# Editing an antibody against a bacterial ribonuclease P protein

How does an antibody hold a surface made largely of loops, where positively charged arginines and lysines lie among asparagines and glycines? Polar groups must give up water to meet a partner, glycine offers only backbone, and oily side chains are sparse. This is the problem posed by a site on the protein component of bacterial ribonuclease P.

The target sequence is: MLVLSLEADSASSTVLLALPRNCRLLKPGDFRRVFSSGKRSADVYFTVLARNNGLGRARLGLAISKKRCRRAVDRNHLKRLIRESFRESQTLLSGMDIVVLNKRFIPETRNRRYFVSLSKHWRVLIEKCGQSSPF

The starting binder is an antibody Fv, a pair of heavy and light variable domains: VH: QVQLVQSGAEVKKPGASVKVSCKAFGYISLKVYIHWVRQAPGQGLEWVGWIYIKNGDTNYAQKFQGRVTMTRDTSISTAYMELSRLRSDDTAVYYCARSIVGKPAFDIWGQGTMVTVSS VL: DIQMTQSPSSVSASVGDRVTIACRASESIDKDLNWYQQRPGKAPQLLIYAASNLHSGVPSRFSGSGSGTDFTLTINSLQPEDFATYYCQQIYDFPLTFGGGTKLEIK

The predicted pose of the binder on its target:
């Protein structure tokens, strides 16, 4: 029997594992430091803030606004995409605390567009946080 | 061989400020954190905060937030910790220590700076 | 804050003995634990990083183990220069915290 309860969600559901707790930005103080002094990269889809954290891992916080994305299904979709992109880049992002904020939701945007956007933001912020290799 | 050399001992009255320096020799990269750690007489180690040398980002333990300021001057390879509104329980040896990005271990320590706060 | 508890607080041992020092974290810190040696009147020195990796120049008689909440530092064949206080440190979350220390006295 391959009947997993995950097929019961929706026809377009995607199963992605949640980030481990140690890779999530959870404390209000950690969010405040990123908001107050983080380096910024933005496009039509996201504003991304990041700063050095002095740890041996990357941490991700999400600030996905209901005002800018009304439907919960769409907000959860964005959260899944962001977490997946972050997870794929975790090694490169090590030592950074990152907060992703959504912009006004654009219907019918293909997932590839979001992944390309996030990948570019990661590269920009690695450079702005001074984490790039001397080469 | 990287070495951290700190400024000399200080004696201060309550309410004053102290600024301790930490100069790096044998420097290789600005991609380092300088941490500050204190040790009261006969006591253990307490983390105060860090500064990232390349860009000046800081993180302070909440206990010191509002009283501590960490700065650096990359032109002379020196980091600073200033602690204000000193109290008698701030009496301690203050150490600077280095960690490299990606290896969060304090692999180089300064010799320590004794700060005595007494009336 | 993550509390780090060391035991014992002190230990007396003879040259050649095996000594084990324990460090317990109040929550899981994975392997983000360092060990430092502090000789009297001196700054701490790094011994072990990431729970089990020996720092460059540290004698092989030192070893570390553990993951999650329970960690140990072991000194095989204790030497006279090992008289010191030993500290564990978590570097998993802020504020960074140290154990209370274990003073090792050589008989």
């Amino acid at each position: 029997m391959l009947v997993l309860s995950l097929e019961a969600d929706s026809a377009s559901s995607t199963v992605l594992l949640a980030l481990p707790r140690n890779c999530r930005l959870l404390k209000p103080g950690d969010f405040r430091r990123v908001f107050s002094s983080g380096k910024r990269s933005a496009d039509v889809y996201f504003t991304v803030l990041a700063r050095n954290n002095g740890l041996g891992r990357a941490r991700l916080g999400l600030a996905i606004s209901k005002k800018r994305c009304r439907r919960a299904v769409d907000r959860n979709h964005l959260k899944r995409l962001i977490r997946e992109s972050f997870r794929e880049s975790q090694t490169l992002l090590s030592g950074m605390d990152i907060v992703v904020l959504n912009k006004r939701f654009i219907p019918e945007t293909r997932n590839r567009r979001y992944f390309v956007s996030l990948s570019k933001h990661w590269r920009v912020l690695i450079e702005k946080c001074g984490q790039s290799s001397p080469f | 061989q990287v070495q951290l050399v700190q400024s000399g001992a200080e004696v201060k009255k309550p309410g004053a400020s102290v600024k301790v320096s930490c100069k790096a020799f044998g420097y290789i990269s600005l991609k380092v954190y300088i941490h500050w750690v204190r040790q009261a007489p006969g006591q253990g180690l307490e983390w105060v905060g860090w500064i990232y040398i390349k860009n000046g980002d800081t993180n302070y333990a909440q206990k010191f937030q509002g009283r501590v300021t960490m700065t650096r001057d990359t032109s002379i390879s020196t980091a600073y910790m200033e602690l204000s509104r000193l109290r008698s329980d701030d009496t301690a040896v203050y150490y600077c220590a280095r960690s490299i990005v990606g290896k969060p271990a304090f692999d180089i320590w300064g010799q320590g700076t004794m700060v005595t706060v007494s009336s | 804050d993550i509390q780090m508890t060391q035991s014992p607080s002190s230990v007396s041992a003879s040259v050649g003995d095996r000594v084990t020092i324990a460090c317990r974290a109040s929550e899981s810190i994975d392997k983000d634990l360092n060990w430092y040696q502090q000789r009297p009147g001196k700054a701490p020195q790094l011994l072990i990083y990431a729970a089990s990796n020996l720092h460059s120049g540290v004698p092989s008689r030192f070893s570390g183990s553990g993951s999650g909440t329970d960690f140990t530092l072991t000194i095989n064949s204790l030497q006279p220069e090992d008289f010191a206080t030993y500290y564990c440190q978590q570097i998993y979350d802020f504020p960074l915290t140290f154990g209370g220390g274990t003073k090792l006295e050589i008989k």

Structures and binding changes alike come from computed predictions of the interface, not from measurement. Residues are numbered sequentially along each chain, without an antibody numbering scheme. Each trial makes an edit in one of the binding loops, or CDRs, and is compared with the current lead, the best design so far.

## Trial 1: light Asp30Tyr

With light Asp30Tyr, the predicted association with the target seems to improve. The aspartate, in CDR-L1, forms a hydrogen bond with target Asn22, whereas the tyrosine rests against that residue. A broad ring may suit this spot better than a small charged group that is costly to draw out of water. The edit is carried forward.

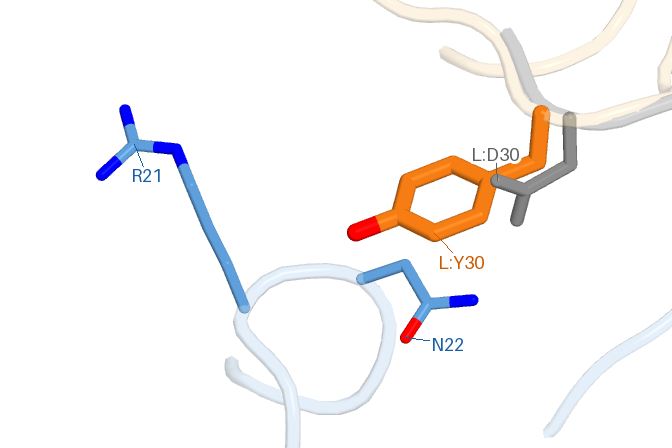
Light Asp30Tyr beside target Arg21 and Asn22, with the old side chain gray, the new one orange and the target residues blue. The close-ups each come from a single predicted structure, whose polar contacts are dashed; the text follows the consensus of the predictions, so the two can differ.

## Trial 2: heavy Tyr52Phe

With heavy Tyr52Phe, the modelled hold on the target is essentially unchanged. This CDR-H2 tyrosine lies against target Asn52 and hydrogen-bonds to the backbone of target Gly130. Phenylalanine, lacking the hydroxyl, keeps the packing and loses the bond, which suggests that the bond adds little here. The current lead keeps tyrosine.

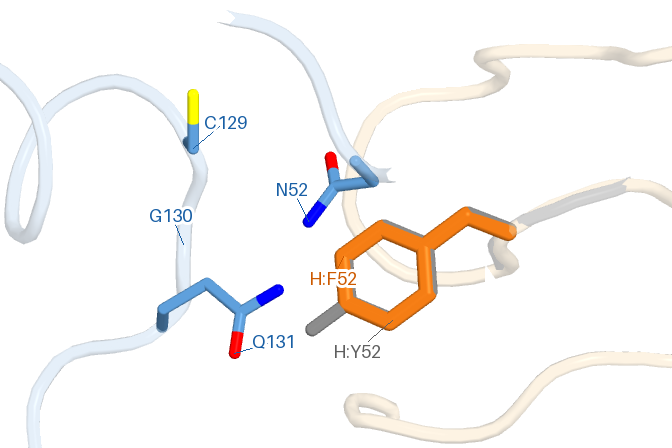
Heavy Tyr52Phe with target Asn52, Cys129, Gly130 and Gln131.

## Trial 3: light Phe94Gly

Once light Phe94Gly is made, the binder is expected to grip the target more tightly than the current lead does. The phenylalanine, in CDR-L3, contacts target Asn53 and Leu55, and its backbone hydrogen-bonds to target Lys27. Glycine only grazes Lys27.

These lost contacts do not explain the gain. Perhaps the bulky ring hinders the fit of the surrounding loop. Glycine joins light Tyr30 in the current lead.

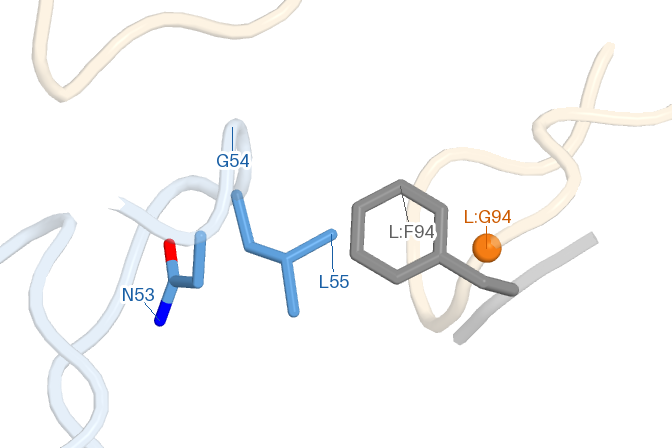
Light Phe94Gly with target Asn53, Gly54 and Leu55.

## Trial 4: heavy Tyr33Phe

Heavy Tyr33Phe has no appreciable effect on computed binding. In CDR-H1, either ring sits against target Asn52 and Gly54, but only tyrosine hydrogen-bonds to the Gly54 backbone. As at heavy position 52, the hydroxyl appears dispensable, possibly because bonding to the target merely replaces bonding to water. The edit is not kept.

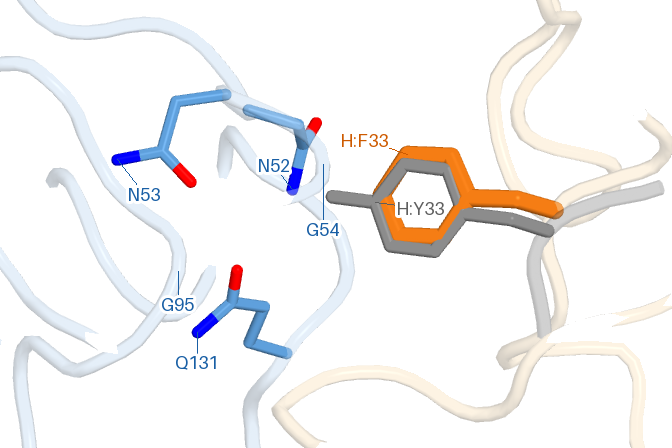
Heavy Tyr33Phe with target Asn52, Asn53, Gly54, Gly95 and Gln131.

## Trial 5: heavy Lys31Thr

Engineered into the current lead, heavy Lys31Thr is predicted to preserve binding. The CDR-H1 lysine lies along target Gln131 and hydrogen-bonds to its backbone, while the shorter threonine just brushes target Gly130. The lysine's contacts therefore seem to contribute little in this design. With nothing gained, lysine stays.

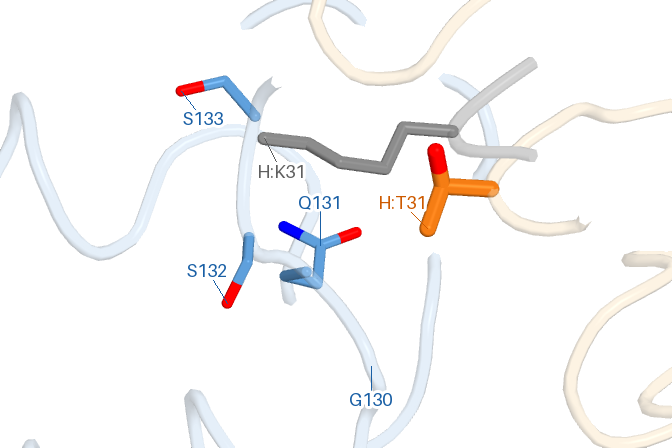
Heavy Lys31Thr beside the target stretch from Gly130 to Ser133.

## Trial 6: light Gly94Asp

With light Gly94Asp, the modelled association seems to hold. Where glycine hardly reaches target Lys27, aspartate forms a salt bridge with target Arg33. It also comes close to the negative charge of target Asp30, and heavy Tyr52 loses its packing against target Gly130.

Attraction and repulsion may roughly cancel, a reminder to look at the neighbours of any new salt bridge. The current lead retains glycine.

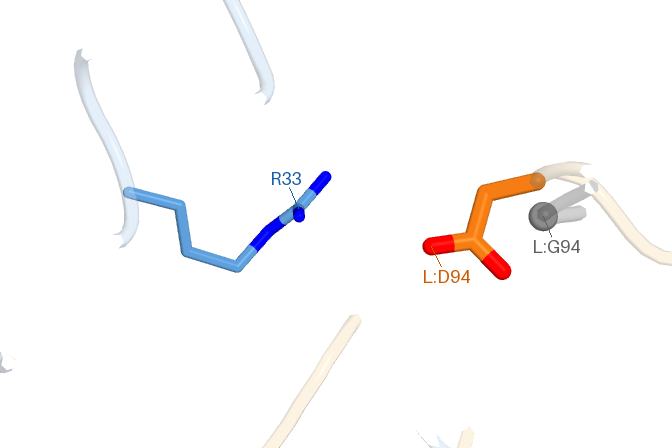
Light Gly94Asp with target Arg33.

## Trial 7: heavy Tyr33Arg

With heavy Tyr33Arg, the predicted hold on the target loosens. Arginine still touches target Gly54 and makes hydrogen bonds to target Asn52 and the Leu55 backbone, but tyrosine's packing against Asn52 and its bond to Gly54 are gone.

The neighbours shift too. Heavy Tyr52 and Lys54 stop packing against target Gly130, and heavy Asn55 loses its bond to target Asn52. In exchange, heavy Lys31 bonds to the backbone of target Ile126 and heavy Tyr52 meets target Cys129. A flexible, charged chain seems a poor substitute for the ring, even with new hydrogen bonds. Tyrosine stays.

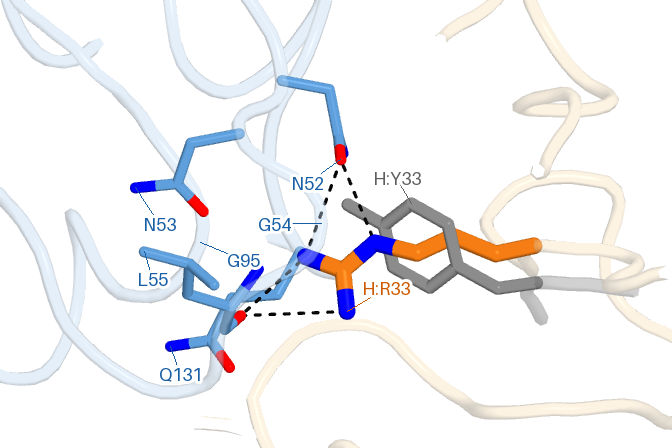
Heavy Tyr33Arg with target Asn52 through Leu55, Gly95 and Gln131.

## Trial 8: heavy Ser99Leu

Once heavy Ser99Leu is made, the binder is predicted to grip more tightly than the current lead does. Serine at this CDR-H3 position makes no consistent contact with the target. Leucine reaches target Leu55, and shielding these two oily side chains from water plausibly explains the gain.

Contacts also appear at the target's C-terminal tail: heavy Ile28 meets target Phe135, heavy Lys31 meets target Ser133, and heavy Leu30 shares a backbone hydrogen bond with target Pro134. Meanwhile, the hydrogen bonds from heavy Tyr33 to target Gly54 and from heavy Asn55 to target Asn52 disappear, as does the salt bridge from heavy Asp57 to target Lys39. Leucine is carried forward alongside light Tyr30 and Gly94.

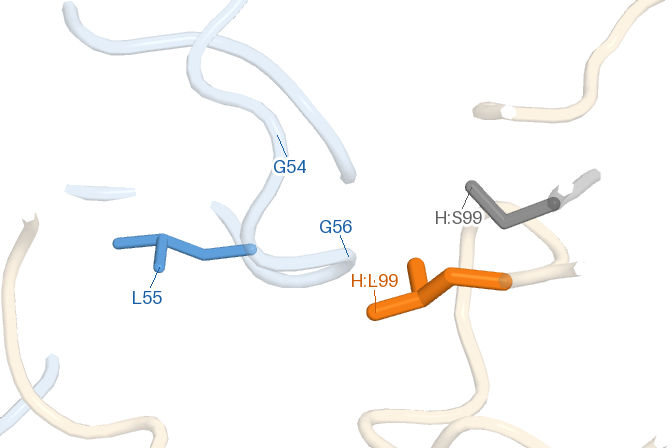
Heavy Ser99Leu with target Gly54, Leu55 and Gly56.

## Trial 9: heavy Tyr33Phe

Made now with heavy Leu99 present, heavy Tyr33Phe is about neutral for predicted binding. In the current lead, the tyrosine hydrogen-bonds to the backbone of target Gly95. Phenylalanine gives up that bond but stays against target Asn52 and Gly54, and also packs with Asn53 and Gly95. Heavy Leu30 and Lys54 lose their contacts with target Phe135. Again the ring alone appears sufficient, and the current lead stands.

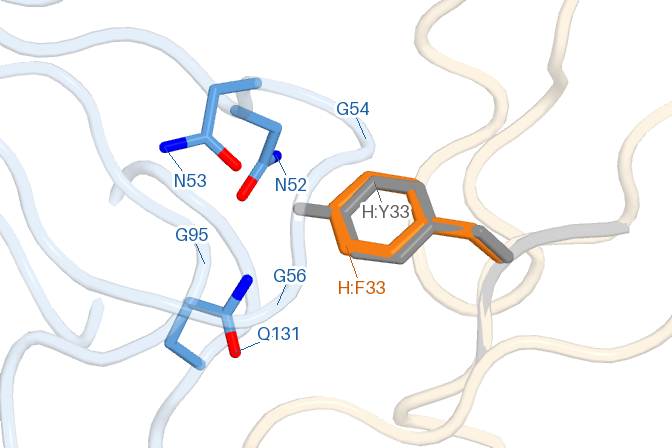
Heavy Tyr33Phe with target Asn52, Asn53, Gly54, Gly56, Gly95 and Gln131.

## Trial 10: light Asp32Tyr

Built into the current lead, light Asp32Tyr weakens computed binding. This CDR-L1 aspartate forms a salt bridge with target Arg57, and both touches and hydrogen-bonds to target Asn22. Tyrosine lies against both residues but makes neither polar interaction.

Elsewhere, light Glu27 loses its salt bridge with target Lys27, while light Tyr92 gains packing against target Arg57 and heavy Ser29 bonds to the backbone of target Pro134. The same substitution helps at light position 30, and the likely difference is that here the aspartate has a positive partner. The edit is dropped.

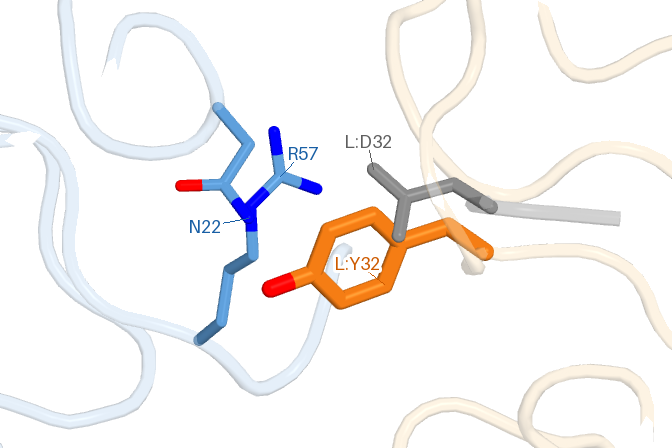
Light Asp32Tyr with target Asn22 and Arg57.

## Trial 11: heavy Tyr33Ser

With heavy Tyr33Ser, the predicted association seems to deteriorate sharply. Tyrosine covers target Asn52 and Gly54 and bonds to Gly95, whereas serine scarcely reaches Gly54. Heavy Asn55 regains its bond to target Asn52, but heavy Leu30 and Tyr52 lose hydrogen bonds to target Pro134 and Gln131, respectively, and heavy Lys54 no longer packs against target Phe135. Removing the ring probably leaves a gap that unsettles its neighbours. The current lead keeps tyrosine.

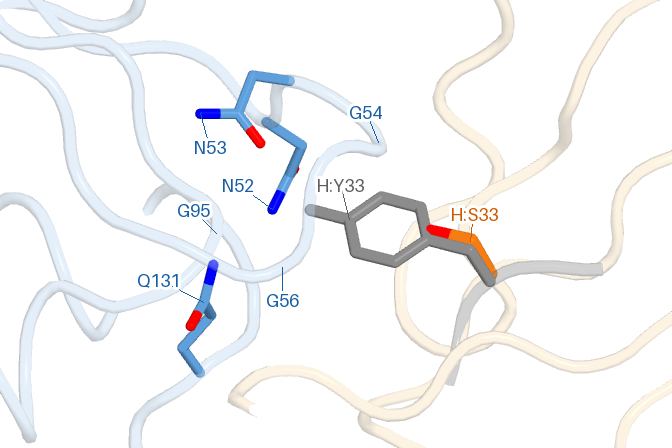
Heavy Tyr33Ser with target residues including Asn52, Gly54, Gly95 and Gln131.

## Trial 12: heavy Tyr33Gln

With heavy Tyr33Gln, the modelled hold loosens greatly. Glutamine retains the packing against target Gly54, but neither that against Asn52 nor the bond to Gly95. Heavy Leu30 also loses its contacts with target Pro134 and Phe135, and heavy Lys31 its packing with target Ser133.

Arginine, serine and glutamine all fall short where phenylalanine does not, so the position appears to need a flat aromatic face more than length or hydrogen bonding. The edit is set aside.

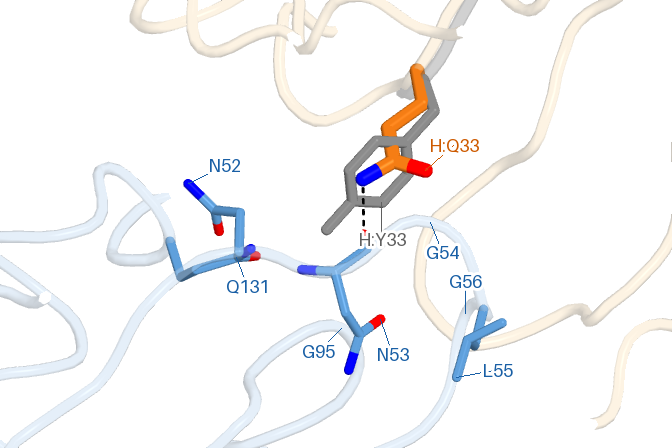
Heavy Tyr33Gln with target Asn52 through Gly56, Gly95 and Gln131.

## Trial 13: heavy Leu99Thr

Once heavy Leu99Thr is made, the binder is expected to grip far more loosely than the current lead does. Leucine rests against target Leu55, while the shorter, more polar threonine, like the original serine, finds no lasting contact. This supports the inference that hydrophobic reach is what matters here. Leucine stays.

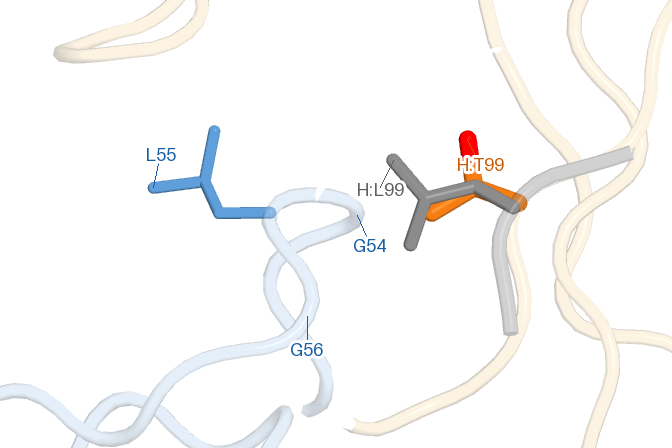
Heavy Leu99Thr with target Gly54, Leu55 and Gly56.

## Trial 14: heavy Asn59Pro

Heavy Asn59Pro is unfavorable for predicted binding. The CDR-H2 asparagine makes only glancing contact with target Arg33 and Arg51, and proline only with Arg51. Next door, however, the backbone of heavy Thr58 loses its hydrogen bond to target Arg51. Proline restricts backbone geometry and may pull this segment out of position. The edit is not kept.

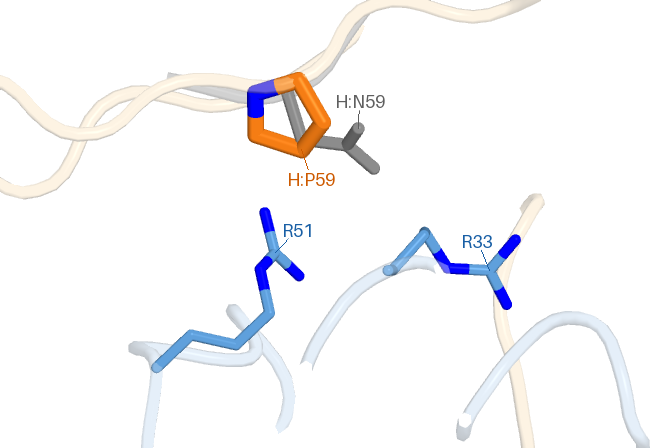
Heavy Asn59Pro with target Arg33 and Arg51.

## Light Asp30Tyr + light Phe94Gly + heavy Ser99Leu

The best design overall carries these three edits. It is predicted to bind far better than the starting antibody, and its interface is modelled with confidence.

Its sequence is: VH: QVQLVQSGAEVKKPGASVKVSCKAFGYISLKVYIHWVRQAPGQGLEWVGWIYIKNGDTNYAQKFQGRVTMTRDTSISTAYMELSRLRSDDTAVYYCARLIVGKPAFDIWGQGTMVTVSS VL: DIQMTQSPSSVSASVGDRVTIACRASESIYKDLNWYQQRPGKAPQLLIYAASNLHSGVPSRFSGSGSGTDFTLTINSLQPEDFATYYCQQIYDGPLTFGGGTKLEIK

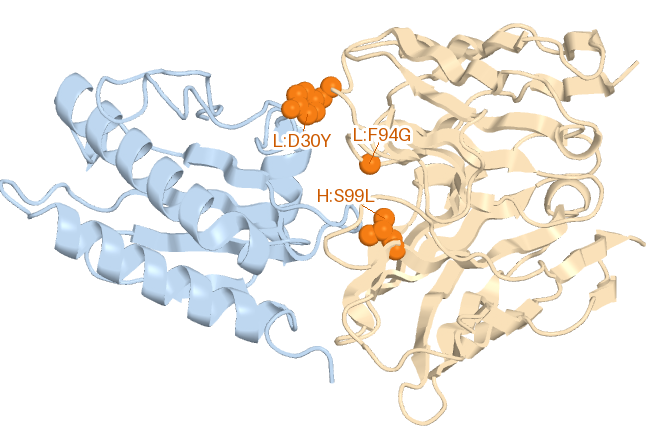
The final complex, with the target pale blue, the binder pale orange and the side chains that differ from the start as orange spheres.

## What this target wants from a binder

The predictions favor a heavy chain that packs closely around the target loop from Asn52 to Gly56. Heavy position 33 calls for an aromatic ring, tyrosine or phenylalanine, against target Asn52 and Gly54. Heavy position 99 calls for a hydrophobic side chain, such as leucine, that reaches target Leu55. Heavy His35 and Trp50 also line this loop, and CDR-H1 and CDR-H2 meet the target's tail, though no trial isolates the worth of these contacts in the final design.

On the light chain, the predictions favor aspartate at position 32, paired with target Arg57, and tyrosine at position 30, against target Pro20 and Asn22. Light Glu27 and Asp93 supply further salt bridges, but neither is varied. Light position 94 does best with something small, glycine and aspartate faring about equally.

They disfavor replacing the ring at heavy 33 with a polar or charged chain, short polar residues at heavy 99, phenylalanine at light 94, tyrosine at light 32 and proline at heavy 59. An extra hydrogen bond or salt bridge does not by itself promise better predicted binding, so weigh each against the packing it displaces and the charges around it.